# Designing a minibinder against a ribonuclease P protein

The starting design is a 77-residue minibinder that lays its strands against the ribonuclease P protein component from Hyphomicrobiales. All structures and binding effects here, however plausible, are computed rather than measured.

Target sequence: MHRIVKRKDFLAAASGLRANSGPLLLQGRDRADETAPRIGLTVTKKHGNAVERNRIRRRLRAAVRDALPRAGKDGFDYVIVARRAALGTPFADLVKDIERGIARLHSGSRRPPRPAREQTARGPAHADGETLHDQ

Starting design: GILDIFEDDDFVEIRADKDGDGEIDYSVVIRFDDEDGELYIFVFNANDRMIWKSVVNASRSEMRRVALRIIRRFLRQ

Here is the predicted structure of the unmutated complex.
């Protein structure tokens, strides 16, 4: 299992595809290559102390090893954001949540493009920084 | 109103409903990139589609404040 280590690659995934699945937020990015899928993990602070957070990371890595061969696609980066409920989620359910989350990411990528007009003119373009337009 | 706030050292997510019915209408995600010192901000609608994005020069410690300000503007539309 290959892992995402650079912060800019986590950022690129955050700007990409998004799907919720149980206690998990899935983010996905097409690297536009054919190399093996890569996985990043984010475990939010509300899950407890450092020991508990490391336990969640181990459980998620193991669940990914089961889920990724069936659900993952070559050329993609996936980031899993584990929310509070992941602490109490049985291992088999984590596997299913990852599989379903990845599947939902990829079903959305088949939709026709939407116009960029959902960026509202009333966003905070003037208040605290620059608004970036769709590319 | 605001339903959930999720935080880590370089990450914030806020999920909010517009009408108080418990259904998420907006989500704000912020990631901090320490190489350029910038907050990268993404806003998603109820269908998990990105509807707005921005980059703000601000510190890691300001992520929650910035996310709250942005989500509140979307809630006031």
């Amino acid at each position: 299992m290959h892992r995402i280590v650079k912060r800019k690659d986590f950022l690129a995934a955050a700007s990409g595809l998004r799907a919720n699945s149980g206690p998990l937020l899935l983010q996905g990015r097409d690297r536009a290559d054919e190399t093996a899928p890569r996985i990043g993990l984010t475990v939010t602070k509300k899950h407890g102390n450092a020991v508990e957070r490391n336990r969640i990371r181990r459980r998620l890595r193991a669940a990914v090893r089961d889920a990724l061969p069936r659900a993952g696609k070559d050329g993609f980066d996936y980031v899993i954001v584990a929310r509070r409920a992941a602490l109490g989620t049985p291992f088999a359910d984590l596997v299913k949540d990852i599989e379903r989350g990845i599947a939902r990411l990829h079903s959305g990528s088949r939709r026709p493009p939407r116009p960029a007009r959902e960026q509202t003119a009333r966003g905070p373009a003037h208040a605290d920084g620059e608004t970036l337009h769709d590319q | 109103g605001i339903l959930d706030i999720f935080e880590d050292d370089d990450f914030v997510e806020i999920r909010a409903d517009k009408d108080g019915d418990g259904e998420i209408d907006y989500s704000v995600v912020i990631r901090f990139d320490d190489e350029d010192g910038e907050l990268y901000i993404f806003v998603f609608n109820a269908n998990d589609r990105m509807i707005w994005k921005s980059v703000v020069n601000a510190s890691r410690s300001e992520m929650r404040r910035v996310a709250l300000r942005i989500i509140r503007r979307f809630l006031r539309q």

The binder's first strand pairs with the target through a backbone hydrogen bond from Glu7 to target Lys45. Binder Phe11 rests on target Thr42, Thr44 and Val81, while binder Arg31, Tyr40, Phe42 and Met50 cover a target helix bearing Phe10, Leu11, Ala14 and Ser15. Acidic binder residues form salt bridges with target Arg7, Arg18, Lys45 and Arg83.

Each trial makes substitutions in the parent sequence, the best binder so far, and is compared with it. Only improvements are carried forward.

1. Tryptophan in place of Asp8, tyrosine in place of Arg49 and histidine in place of Arg69 are together expected to hurt. Asp8 lay against target Thr42, whereas the other two had little or no contact. The variant cannot be placed reliably on the target. Crowding at position 8 is one possible cause, but no substitution is isolated.

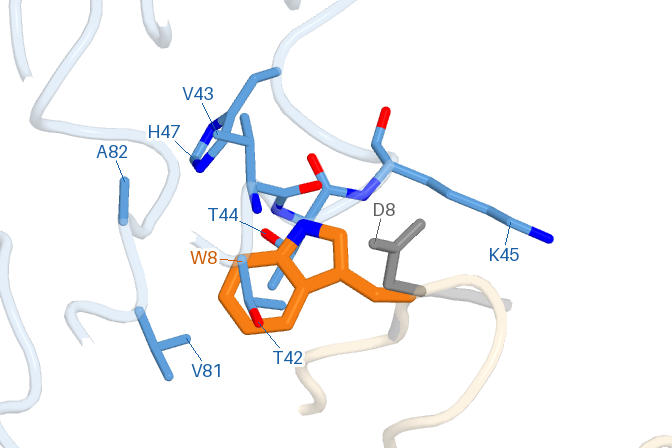
Tryptophan (orange) in place of Asp8 (gray), overlaid on the earlier pose, near target Thr42, Thr44 and Val81 (blue). Here and below, any dashes link polar atoms that lie close in one sampled model; the text follows the consensus of the predictions, so the two can differ.

2. With proline in place of Phe11, the design is predicted to bind worse. The ring reached from the second strand to target Thr42, Thr44 and Val81, and no dependable pose emerges without it. Proline lacks both that bulk and a backbone amide hydrogen, so it may also disturb the strand.

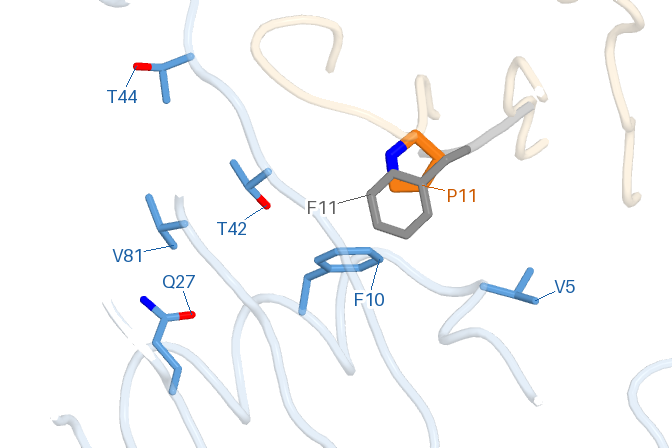
Proline in place of Phe11, with target Thr42, Thr44 and Val81.

3. Tyrosine in place of Phe42 is predicted to be harmful. This fourth-strand phenylalanine sat on target Ala14 and Ser15, and the variant's placement is uncertain. The added hydroxyl may lack room or a hydrogen-bonding partner against the helix.

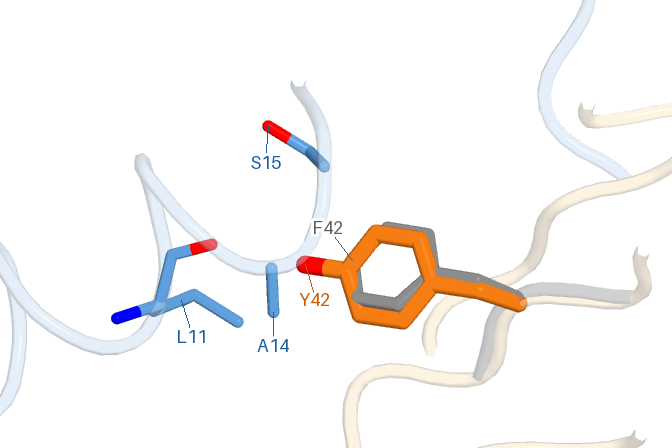
Tyrosine in place of Phe42, overlaid on the earlier pose, beside target Leu11, Ala14 and Ser15.

4. Asparagine in place of Phe6 is expected to help, and it enters the parent sequence. The first-strand phenylalanine touched target Thr44 and Arg83. Asparagine keeps only Arg83, against which binder Arg15 now also settles. A small polar amide may suit this charged neighborhood better than a hydrophobic ring.

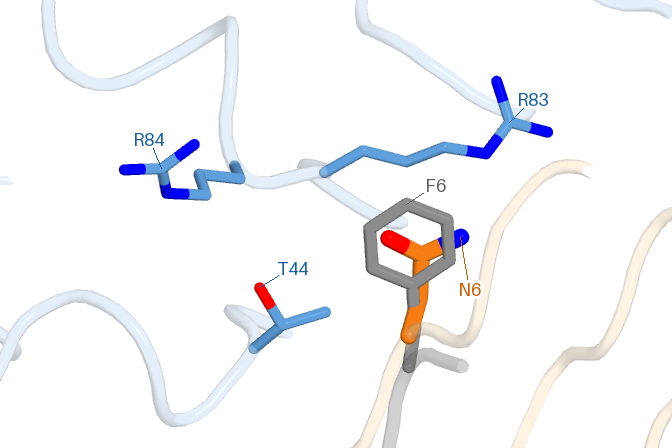
Asparagine in place of Phe6, near target Thr44 and Arg83.

5. The design with tryptophan in place of Phe44 is expected to be a stronger binder and becomes the parent sequence. Both rings extend from the fourth strand onto target Arg18, and binder Trp52 gains contact with target Asp128. The larger, electron-rich indole plausibly makes a better surface for arginine's positive charge.

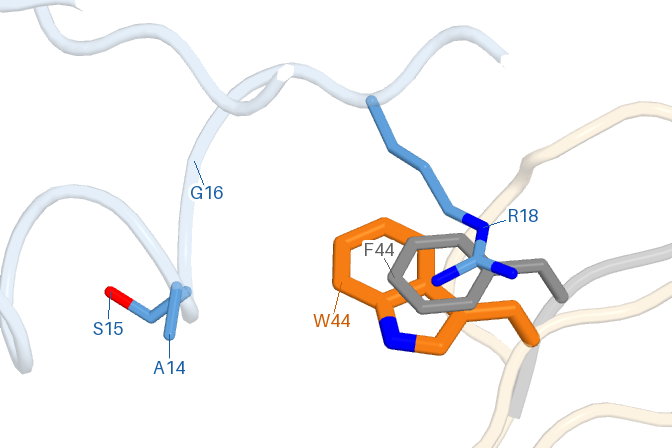
Tryptophan in place of Phe44, beside target Ser15 and Arg18.

6. Leucine in place of Phe42 is expected to hurt. In the parent sequence the ring spans target Leu11, Ala14 and Ser15, but leucine reaches only Ala14. The binder shifts, bringing its Asp33 onto target Leu11 and its Trp52 off target Asp128 and Gly129. Reduced coverage of the helix may be the cost in this background.

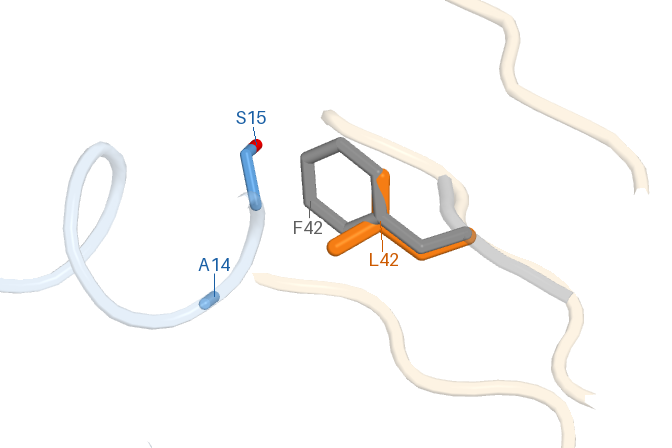
Leucine in place of Phe42, with the old binder overlaid on the new pose, near target Ala14 and Ser15.

7. With phenylalanine in place of Asp48, the design is predicted to bind far worse. This loop aspartate lay against target Arg18, formed a salt bridge with it and hydrogen-bonded to target Asn20. Phenylalanine can make neither polar interaction, which may be why no convincing pose is found.

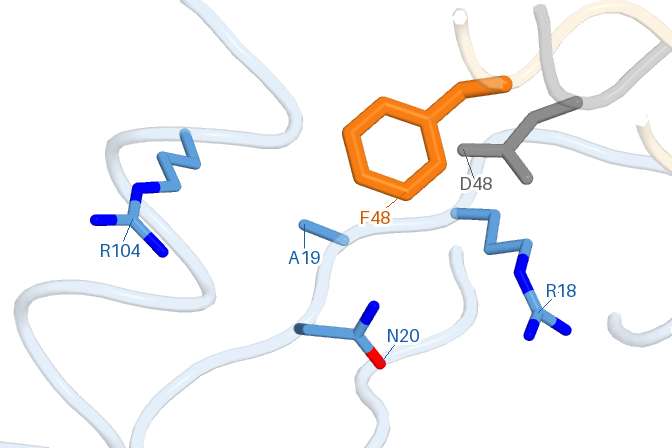
Phenylalanine in place of Asp48, with target Arg18 and Asn20.

8. Leucine in place of Phe11 is predicted to be very harmful. It keeps the contact with target Val81 but loses target Thr42, and binder Trp52 leaves target Asp128. Since leucine is hydrophobic and fits well in strands, the result suggests that this site needs the ring's size and shape.

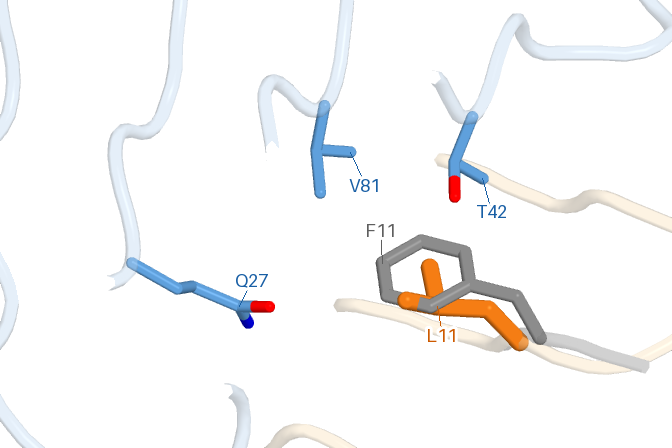
Leucine in place of Phe11, among target Gln27, Thr42 and Val81.

9. Asparagine in place of Asp48, arginine in place of Ser54 and isoleucine in place of Val55 give what is expected to be a weaker binder. Asn48 trades the salt bridge to target Arg18 for a hydrogen bond and loses target Asn20. On the fifth strand, Arg54 gives up serine's hydrogen bond to the backbone of target Asp128, while position 55 has no lasting contact either way. The pose also moves, so the cause is hard to assign.

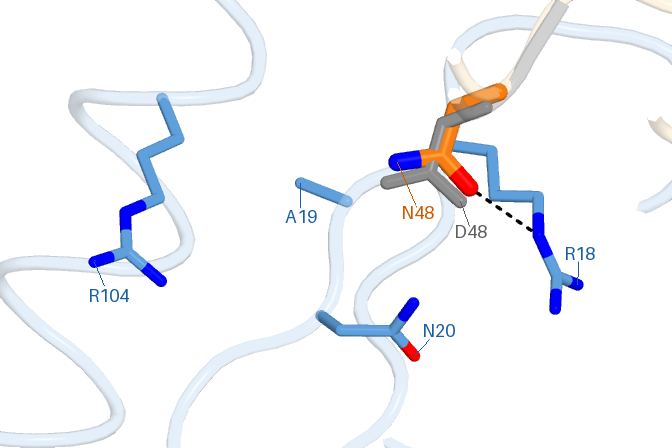
Asparagine in place of Asp48, near target Arg18, Asn20 and Arg104.

10. Isoleucine in place of Met50 is expected to hurt badly. From its loop, methionine touched both target Ser15 and Leu132, and the variant has no trustworthy pose. A shorter side chain that branches near the backbone may be unable to span that gap.

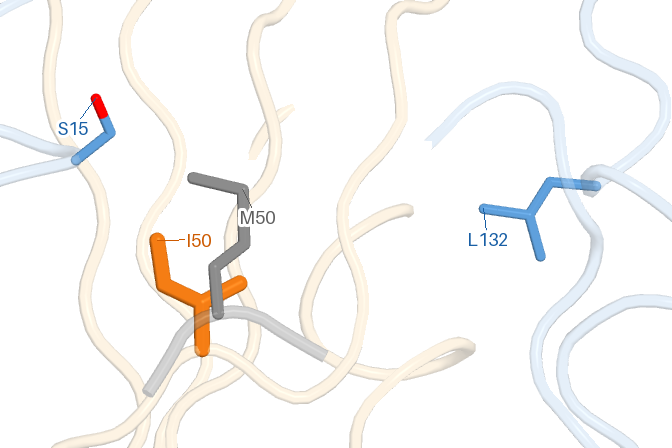
Isoleucine in place of Met50, with target Ser15 and Leu132.

11. A design with lysine in place of Met50, arginine in place of Ser54 and isoleucine in place of Val55 is predicted to bind worse. Lysine exchanges methionine's packing for a hydrogen bond to the backbone of target Ser15. Arg54 again loses the bond to target Asp128, and Ile55 only grazes target His133 and Gln135. Trial 9 shares these two substitutions, which makes them suspects without proving anything.

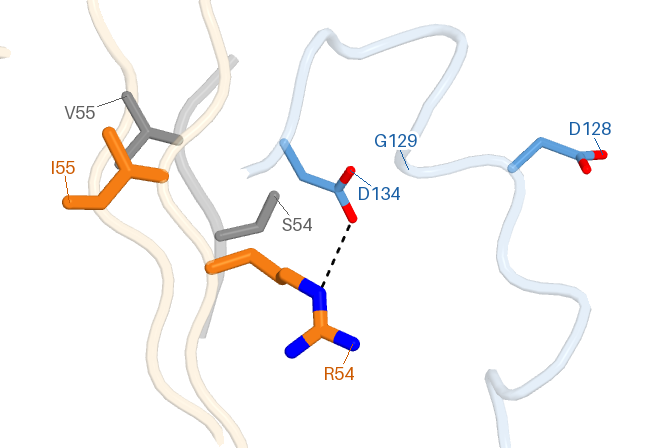
Arginine in place of Ser54 and isoleucine in place of Val55, near target Asp128, Gly129 and Asp134.

12. Tyrosine in place of Asp8, histidine in place of Arg31 and leucine in place of Arg49 are together predicted to be very harmful. Tyr8 adds packing on target Thr44 and Val81 and a hydrogen bond to the backbone of target Ala82, while Leu49 gains target Asp134. On the third strand, however, His31 loses arginine's contact with target Ala14 and its hydrogen bond to target Thr42. Losing that long reach may outweigh the new contacts.

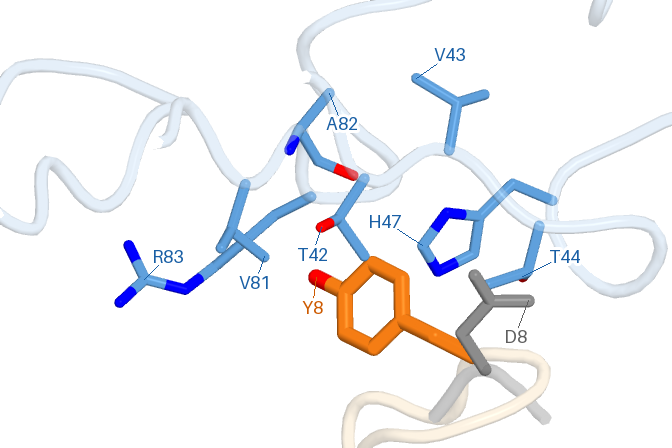
Tyrosine in place of Asp8, among target Thr42, Thr44, Val81 and Ala82.

13. With leucine in place of Lys53, threonine in place of Arg60 and alanine in place of Arg64, the design is expected to be a much weaker binder. Lys53 lay on target Glu130 and Leu132, holding the glutamate by a salt bridge and a backbone hydrogen bond. The two helix arginines sat near like charges, target Arg7 and Lys46, so removing them should ease repulsion. The variant has no reliable pose; losing Lys53 is a plausible but unisolated cause.

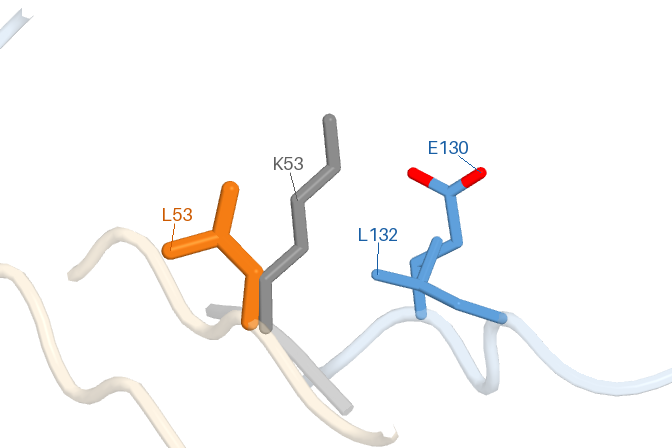
Leucine in place of Lys53, overlaid on the earlier pose, beside target Glu130 and Leu132.

14. Alanine in place of Asp8, tryptophan in place of Tyr40 and isoleucine in place of Val55 are together predicted to be helpful, and all join the parent sequence. Where aspartate pressed on target Thr42, alanine just brushes that residue and its neighbors. Trp40 keeps tyrosine's contact with target Leu11, which gains binder Asp33 but loses binder Arg31 and Phe42. Ile55 makes no steady contact. Shedding a charge at position 8 or broadening the ring at 40 could explain the gain.

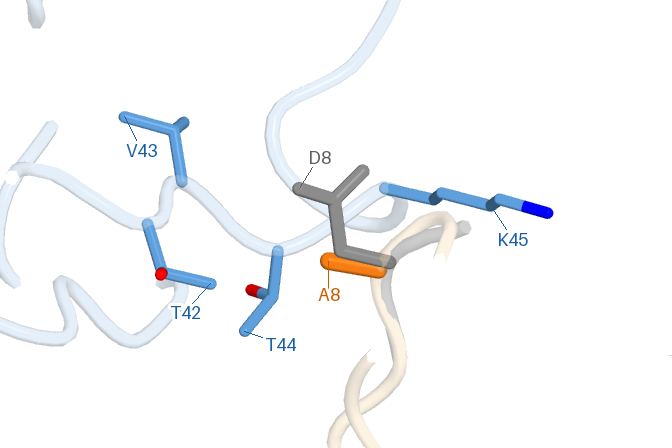
Alanine in place of Asp8, alongside target Thr42 through Lys45.

15. Leucine in place of Phe42, lysine in place of Met50 and isoleucine in place of Val56 are predicted to be harmless together, but are not kept. In a shifted pose, Leu42 retains both target Ala14 and Ser15, and Lys50 again swaps packing for a bond to the backbone of target Ser15. Binder Trp52 picks up target Leu132, which Ile56 skims. These contacts may compensate, unlike those in trials 6 and 11.

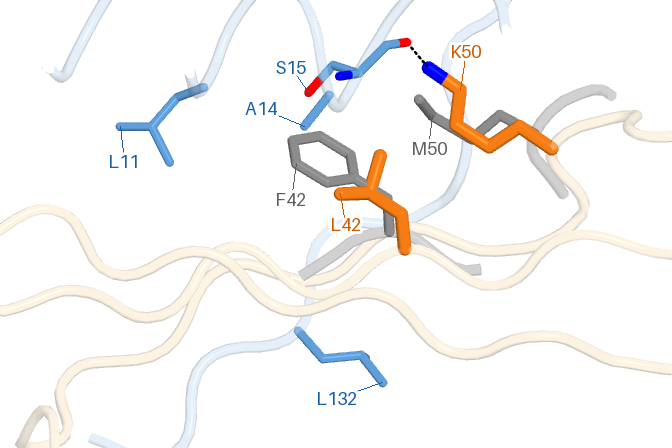
Lysine in place of Met50 and leucine in place of Phe42, with target Ala14, Ser15 and Leu132.

16. With asparagine in place of Asp48 alone, the design is predicted to bind about as well, and the parent sequence stands. The salt bridge to target Arg18 and the bond to target Asn20 disappear, but asparagine still touches and hydrogen-bonds to that arginine. Set beside trial 7, this suggests that a compact polar group matters more here than charge.

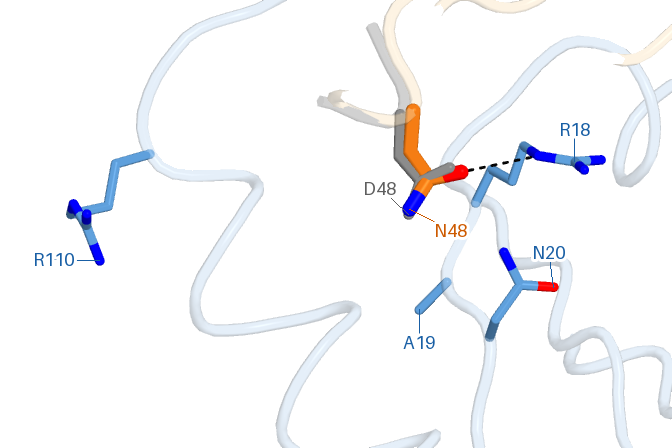
Asparagine in place of Asp48, near target Arg18, Asn20 and Arg110.

17. Arginine in place of Ser54 is expected to make little difference and is not adopted. Serine has no steady contact in this parent sequence, and arginine scarcely reaches target Asp128, although the pose shifts and binder Phe11 meets target Thr44. Unlike in trials 9 and 11, there is no hydrogen bond to lose, which may explain the tolerance.

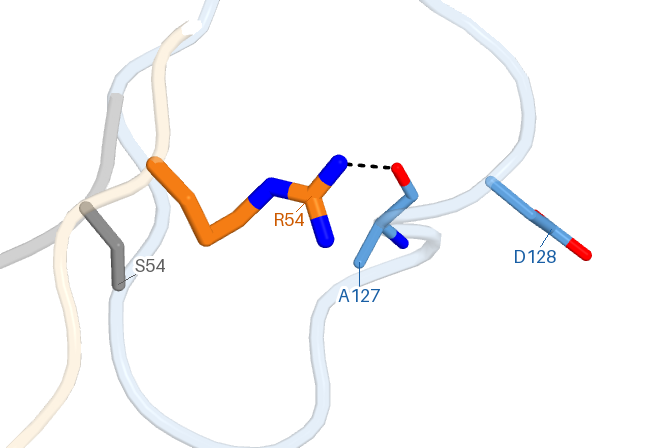
Arginine in place of Ser54, beside target Ala127 and Asp128.

The best design comes from trial 14 and carries Asn6, Ala8, Trp40, Trp44 and Ile55. It is predicted to bind far better than the starting design, with a confidently modelled interface.

Final design: GILDINEADDFVEIRADKDGDGEIDYSVVIRFDDEDGELWIFVWNANDRMIWKSIVNASRSEMRRVALRIIRRFLRQ

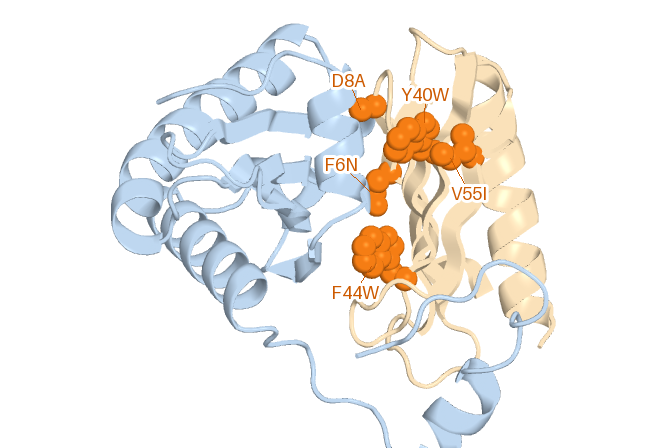
The whole final complex, with the target pale blue, the binder pale orange and side chains that differ from the start as orange spheres.

The predictions favor a binder whose strands present aromatic rings bordered by acidic residues, matching the target's small hydrophobic patches and many positive charges. On the binder, they favor phenylalanine at 11 against target Thr42 and Val81, tryptophan at 44 and aspartate or asparagine at 48 around target Arg18, and asparagine at 6 beside target Arg83. Binder Phe42 and Met50 are the safest choices along the target helix, although leucine and lysine are tolerated there in one combination. Support for binder Ala8 and Trp40, and for keeping Arg31 and Lys53, comes only from grouped substitutions.

The predictions disfavor proline or leucine at binder position 11, tyrosine at 42, phenylalanine at 48, isoleucine at 50 and, less certainly, large rings at 8. They appear to reward a side chain's fit to its local partners more than added contacts alone.